Changes to a minibinder against a Chlamydia pecorum double zinc ribbon protein

The target was a double zinc ribbon domain-containing protein from Chlamydia pecorum, or possibly one domain of it.

Target sequence: MMRLGSLFFKLLFPKLCYGCQGEGALLCQRCLGMLRCISSEGRCSRCFGGLSYQESHVCSRCASLSKIHMHCIFPLTAVALSLYKNVCWGKALAREVFAVHIRKQWEILGLVPEGLLYTAPELKELAQALCIKNLRYSALWRKKRLWESCSKEKSLHLLSPFPLTWRQRAWLENNAPGSVWITSVFLPEEQL

The starting design was a helical minibinder of 64 residues: MEELRRLLDKYDKPEDAVAFGDQFMRENDGSDDYPEMQEVTREFLFKKFGLRATIVFDLLMQKR

Co-folded model of the target and the binder:
């Protein structure tokens, strides 16, 4: 039997889906099913852009990058973006769903993060939910001093809302002491 | 950088501030301070106008 107080709150404060705003659940089955990670097959390991049939795993534009890698988790769809806004607003269910998907992609790619730098303040709670011991924040991460203290032996992960540009990745190639994996939450329109 | 924040603060509508930020970055596409300018602009947009404005700005920066 449902408590009277619990029924009262449901009538005045119905659960609204983080993806579609529909009543009944915080994340409905439809929106959960629409939340799909992007496959890395056929994509450049440096920019995540589509490979031509003549390219094996790195596109010609990215051939000069050797230690900076990038992948993207979700397409920029309305459902994924709505859910992401709830992640940024600190909603635990939305945050955990995103964290599970990110960790699954790291597992598929064989990544074992030893440190995580997040680049945007709205990513704080998602970054914490990923449970990486050496968690750091810097919006101004293109400062040489930041990277001079990093170990050359450790694989670092950079968490960003959107892909890093060529200029940003080139900067990392020249200044990071070791390999860096960039995890972008979204892949913008050119892949959709 | 205080000058950039002051200029951004003149706009009451997020779309106008984002458009100014985008144009400012275009005009400074050679500056040694470009990364800092970008991050200052992004931070201002996030604080004053929220996530939606920040996303639009980030997408415009992707086209560079």
């Amino acid at each position: 039997m449902m408590r009277l107080g619990s029924l009262f709150f449901k009538l005045l404060f119905p659960k609204l889906c983080y993806g579609c705003q529909g009543e009944g659940a915080l994340l409905c089955q439809r929106c959960l099913g629409m939340l799909r990670c992007i496959s890395s097959e056929g994509r450049c390991s440096r920019c995540f852009g589509g490979l031509s049939y003549q390219e094996s795993h790195v596109c010609s534009r990215c051939a000069s990058l050797s230690k900076i890698h990038m992948h993207c988790i979700f397409p920029l769809t309305a459902v994924a973006l709505s859910l992401y806004k709830n992640v940024c607003w600190g909603k635990a269910l939305a945050r955990e769903v995103f964290a599970v998907h990110i960790r699954k992609q790291w597992e598929i790619l064989g990544l074992v993060p030893e440190g995580l730098l997040y680049t945007a303040p709205e990513l704080k709670e998602l970054a914490q939910a990923l449970c990486i011991k050496n968690l750091r924040y810097s919006a101004l991460w293109r400062k040489k001093r930041l990277w001079e203290s990093c170990s050359k032996e450790k694989s670092l992960h950079l968490l960003s809302p959107f892909p890093l540009t060529w200029r940003q990745r080139a900067w990392l190639e020249n200044n990071a002491p070791g390999s860096v994996w960039i995890t972008s939450v979204f892949l913008p329109e050119e892949q959709l | 950088m205080e000058e950039l924040r002051r200029l951004l603060d003149k706009y009451d509508k997020p779309e106008d501030a984002v458009a100014f930020g985008d144009q400012f970055m275009r005009e400074n596409d050679g500056s040694d301070d470009y990364p800092e300018m970008q991050e200052v602009t992004r931070e201002f947009l996030f604080k004053k106008f929220g996530l939606r404005a920040t996303i639009v700005f980030d997408l415009l920066m992707q086209k560079r």

The site on the target was built mainly from helices and loops. It mixed nonpolar residues, including L76, P121, W141, F162 and W171, with the charged K85, E122, R142 and R167. All structures and binding effects described here were computed, not measured.

Each variant was made from the running best, initially the starting design, and compared with it. Every change was in the binder.

1. D58→H replaced an aspartate in helix 4 that lay against target F162, near the like charge of target E122. The modelled interaction became far weaker. The variant could not be placed reliably on the target, so there were no new contacts to explain the loss.

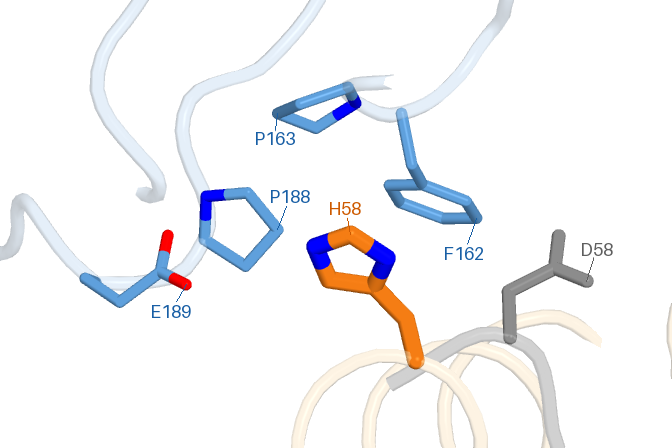
D58→H is shown with the old side chain in gray, the new one in orange, and target residues F162, P163, P188 and E189 in blue. These views use one predicted model apiece and draw its polar contacts as dashes; the text follows the consensus of the predictions, so the two can differ.

2. E39→W + F46→Y altered helix 3, where E39 touched target A139 and L140 and hydrogen-bonded to the L140 backbone, while F46 rested on target P121 and E122. The pair was expected to help and became the running best. W39 now met target W141, and Y46 kept the partners of the old ring. Aromatic packing may have outweighed the lost hydrogen bond, but neither change was tried alone.

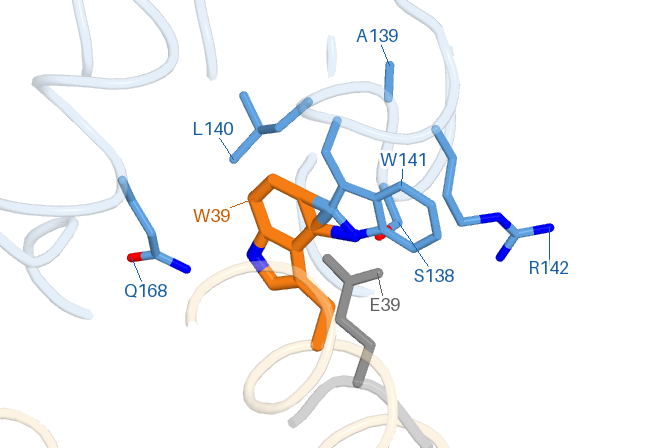
E39→W is shown beside target A139, L140, W141 and R142.

3. L51→Y changed a helix 4 leucine that sat against target K85, C88 and E122. Predicted binding weakened, and leucine stayed. The tyrosine kept K85 and C88 but exchanged E122 for target W89, while binder R52 was no longer close to K85. The bulkier ring may have fitted this patch less well.

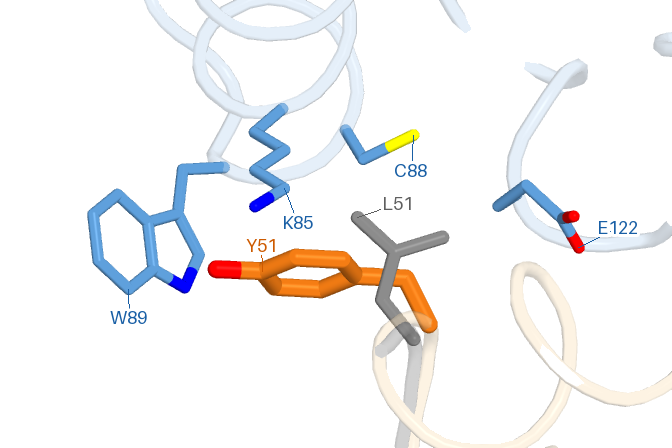
L51→Y is shown among target K85, C88, W89 and E122.

4. R52→D reversed the charge of a helix 4 residue that touched target W89 and lay near the positive target K85. The modelled interaction grew stronger, and the change was carried forward. D52 formed a salt bridge with K85, although binder Q62 lost its packing against target P163. Turning a repulsion into an attraction was the likely source of the gain.

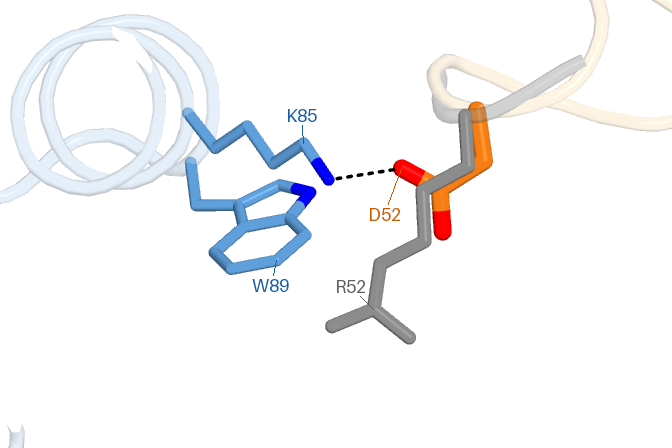
R52→D is shown with target K85 and W89.

5. D58→H was made on the updated running best, whose aspartate still contacted target F162. It was expected to hurt greatly and was dropped. Histidine also contacted F162, while binder W39 gained target R142 and binder L51 lost target E122. These distant shifts suggested that the binder sat differently, though they did not clearly account for so large a loss.

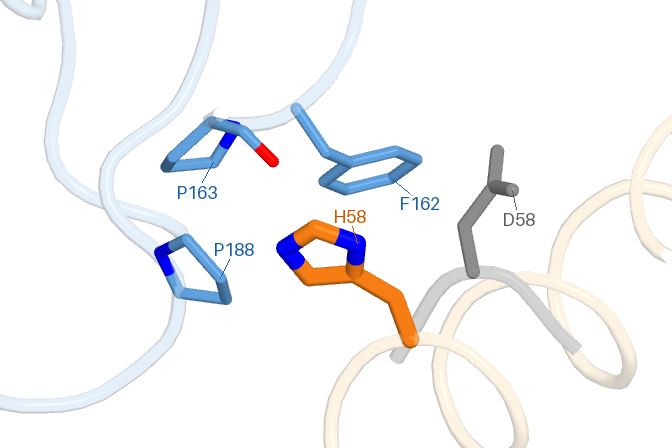
D58→H is shown near target F162, P163 and P188.

6. I55→D replaced a helix 4 isoleucine nestled against target K85 and F162. Predicted binding fell sharply, and no dependable bound arrangement emerged. Although a lysine was nearby, this position probably needed nonpolar bulk, since burying a carboxylate against a phenyl ring strips away its water with little in return.

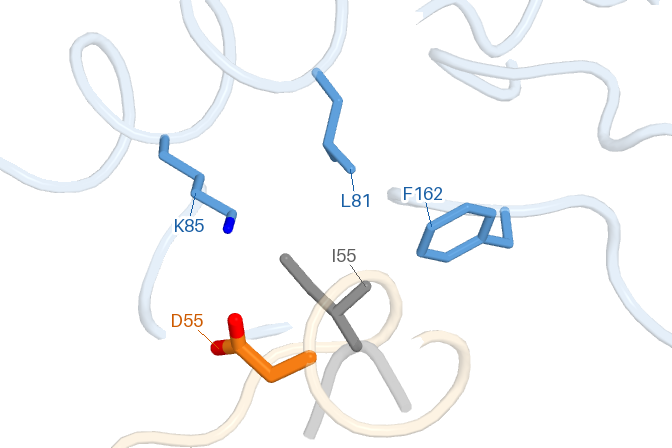
I55→D is shown with target L81, K85 and F162, with the variant laid onto the earlier design's pose.

7. P35→Y + L51→D changed a helix 3 proline that only grazed target W141 and R167, together with the leucine on target K85, C88 and E122. The result was a much weaker modelled interaction, with the binder's placement uncertain. Losing the leucine's nonpolar packing was a plausible cause, but the tyrosine could also have contributed.

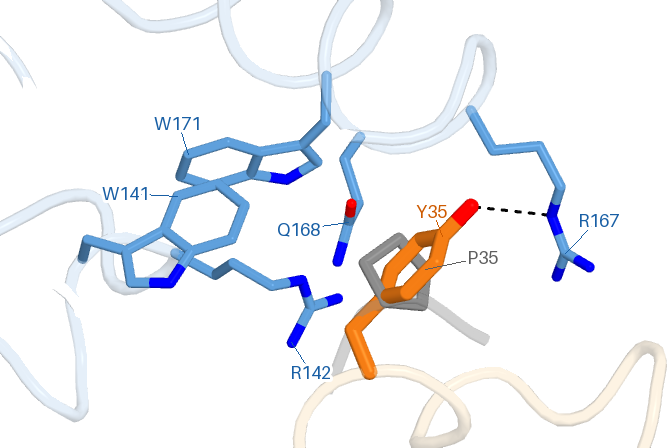
P35→Y is shown with target W141, R142, R167, Q168 and W171.

8. Y46→V exchanged the helix 3 ring lying on target P121 and E122 for a small branched side chain. This was expected to hurt, so tyrosine remained. Valine scarcely reached either residue. Aromatic rings often stack well on proline, and valine was probably too short to cover the same surface.

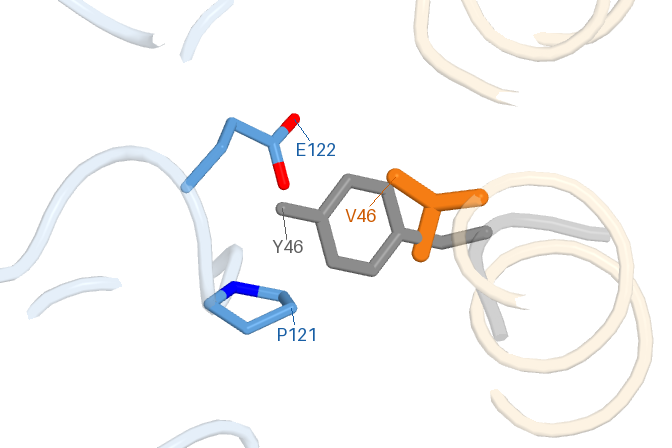
Y46→V is shown next to target P121 and E122.

9. D29→R changed a binder loop residue that held target R167 through a salt bridge and a backbone hydrogen bond. The modelled interaction weakened, and the change was discarded. The hydrogen bond survived but the salt bridge did not, suggesting that the negative charge itself mattered.

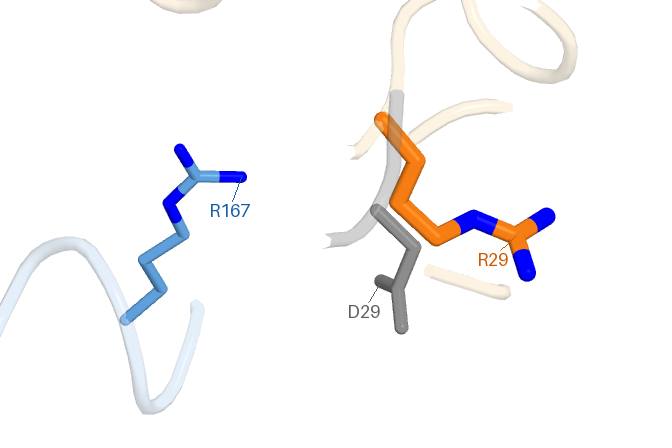
D29→R is shown with target R167.

10. E43→D + D58→Y changed a helix 3 glutamate salt-bridged to target R142 and the aspartate on target F162. Together they were expected to hurt severely. D43 had no lasting target contact, while Y58 touched target P161 and F162. Binder W39 moved from target W141 to R142, and binder Y46 lost target P121. The shorter acid, the larger ring or both may have unsettled the interface.

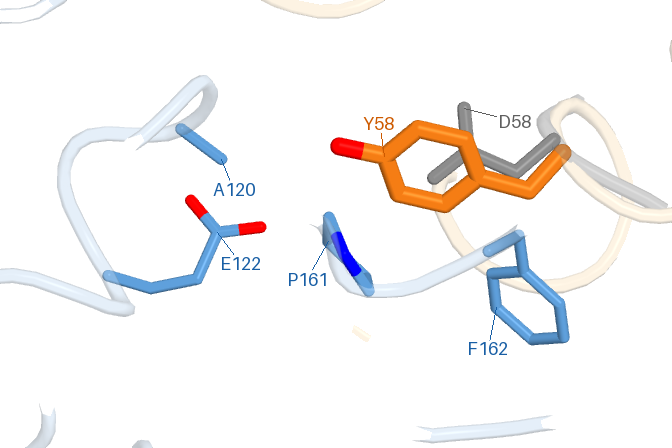
D58→Y is shown among target A120, E122, P161 and F162.

11. P35→V + D58→R replaced the proline that brushed target W141 and R167 and the aspartate beside target F162. Modelled binding was far weaker. V35 reached target Q168 and W171, and R58 stayed on F162, but binder I55 lost target K85. The histidine variants made position 58 the likelier cause, though this pair could not establish that.

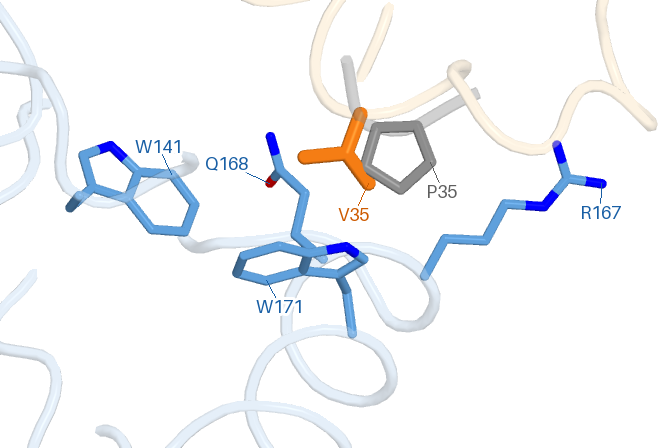
P35→V is shown near target W141, R167, Q168 and W171.

12. Y34→R + D58→Y changed a helix 3 tyrosine resting on target R167, along with the aspartate on target F162. The modelled interaction weakened greatly. R34 still touched R167 but brought like charges together, Y58 met target P161 and F162, binder L59 lost F162, and binder R42 gained target A120. Repulsion at R167 and crowding at F162 could each have played a part.

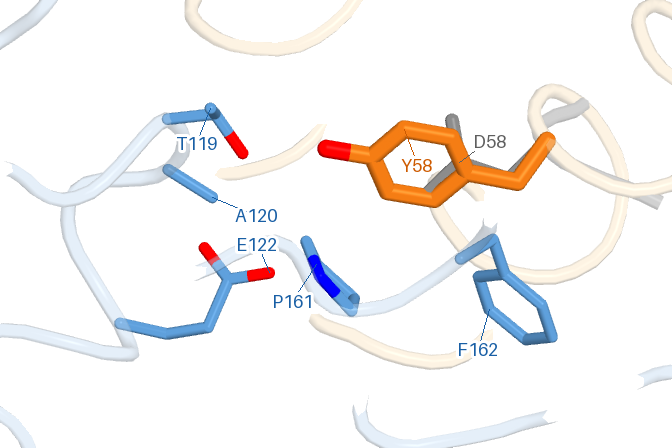
D58→Y is shown with target T119, A120, E122, P161 and F162.

13. E43→Y replaced the helix 3 glutamate paired with target R142. Predicted binding was essentially unchanged, and the running best kept its glutamate. The tyrosine gave up the salt bridge and leaned on target P121, so the new packing may have roughly offset the lost attraction.

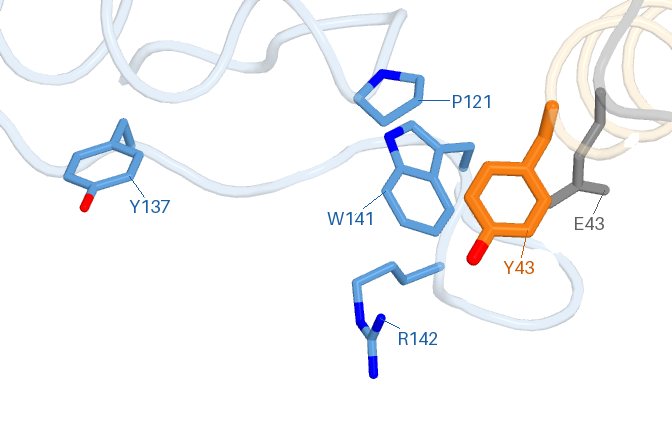
E43→Y is shown among target P121, Y137, W141 and R142.

14. P35→L changed the helix 3 proline that made only glancing contact with target W141 and R167. It was expected to help, and this variant became the running best. Leucine packed against both residues and also reached target W171. Its longer nonpolar side chain probably filled space by the tryptophans that proline had left open.

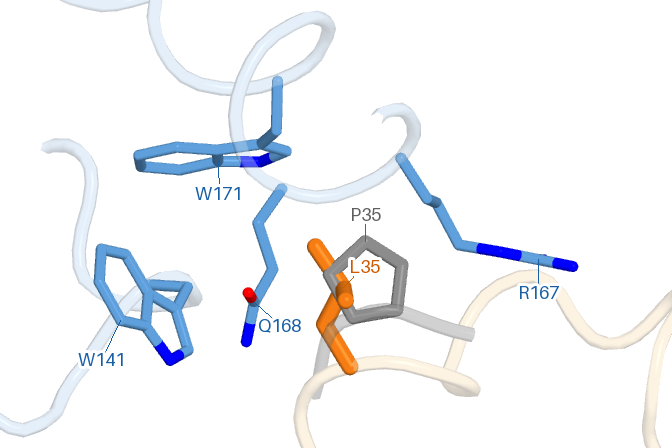
P35→L is shown beside target W141, R167, Q168 and W171.

15. D58→Q put a neutral amide in place of the aspartate touching target F162 near target E122. A large drop in modelled binding followed, and aspartate was retained. Glutamine still touched F162, and binder E36 gained a salt bridge with target K143, so the contacts did not explain the drop.

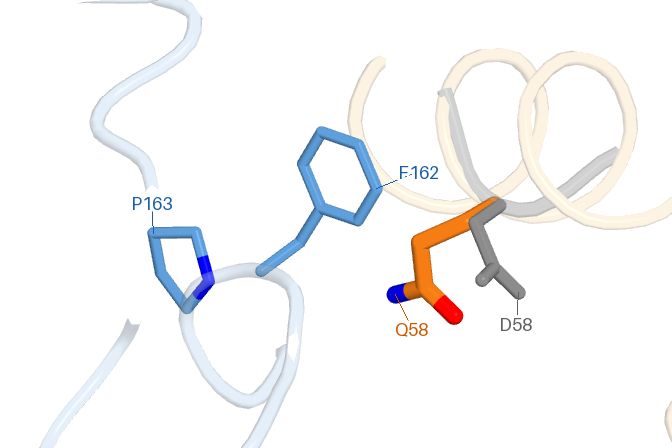
D58→Q is shown with target F162 and P163.

16. E36→K reversed the charge of a helix 3 residue with no consistent target contact. The modelled interaction stayed about level, and the change was not kept. Lysine settled on target W141 while binder L35 lost that contact, perhaps an even trade.

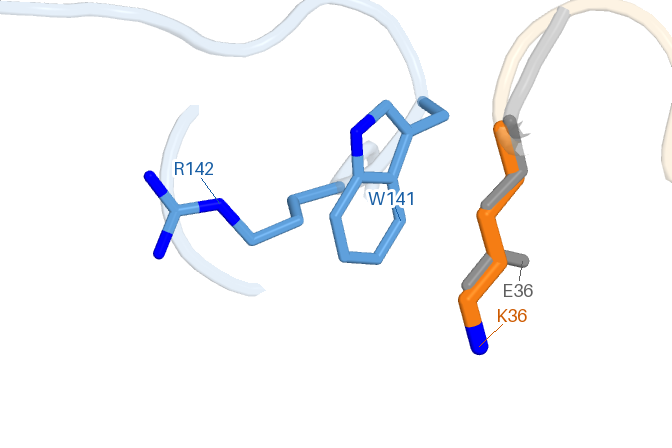
E36→K is shown near target W141 and R142.

The best design overall was variant 14, carrying P35→L + E39→W + F46→Y + R52→D. It was predicted to bind far better than the starting design, and its interface was modelled with confidence.

Final sequence: MEELRRLLDKYDKPEDAVAFGDQFMRENDGSDDYLEMQWVTREFLYKKFGLDATIVFDLLMQKR

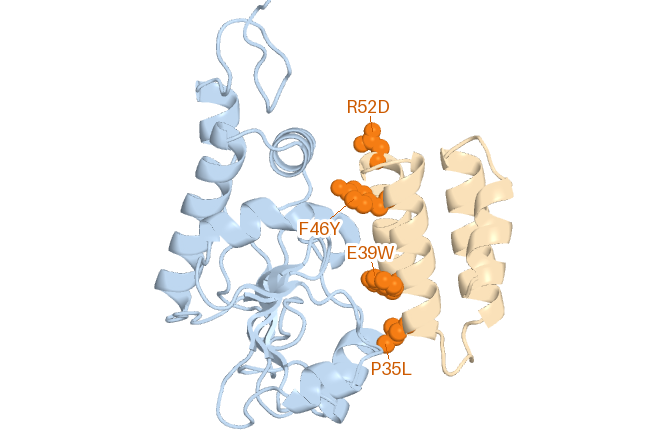
The whole final complex is shown with the target in pale blue, the binder in pale orange, and the side chains that differ from the start as orange spheres.

Against this target, the predictions favored nonpolar packing from binder helices 3 and 4. In helix 3, that meant leucine at 35 against target W141, R167 and W171, and an aromatic ring at 46 over target P121. Tryptophan at 39, which ended on target A139 and R142, was favored as part of a pair with Y46. In helix 4, the preference was for aliphatic side chains at 51 and 55, against target K85, C88 and F162.

The predictions also favored acids at binder 29 and 52, facing target R167 and K85 respectively. Binder 58 did best as aspartate despite the nearby target E122. Every replacement tried was larger and lacked the negative charge, so either property could have mattered. Binder Y34 on target R167, R42 on target E122, L59 on target L76, F162 and P188, and Q62 on target P163 completed the interface, though none was changed alone.

Binder positions 36 and 43 each tolerated a change without gain. The changes to avoid, according to the predictions, were positive charge at 29 or 52, a small side chain at 46, tyrosine at 51, an acid at 55 and possibly at 51, and replacement of the aspartate at 58.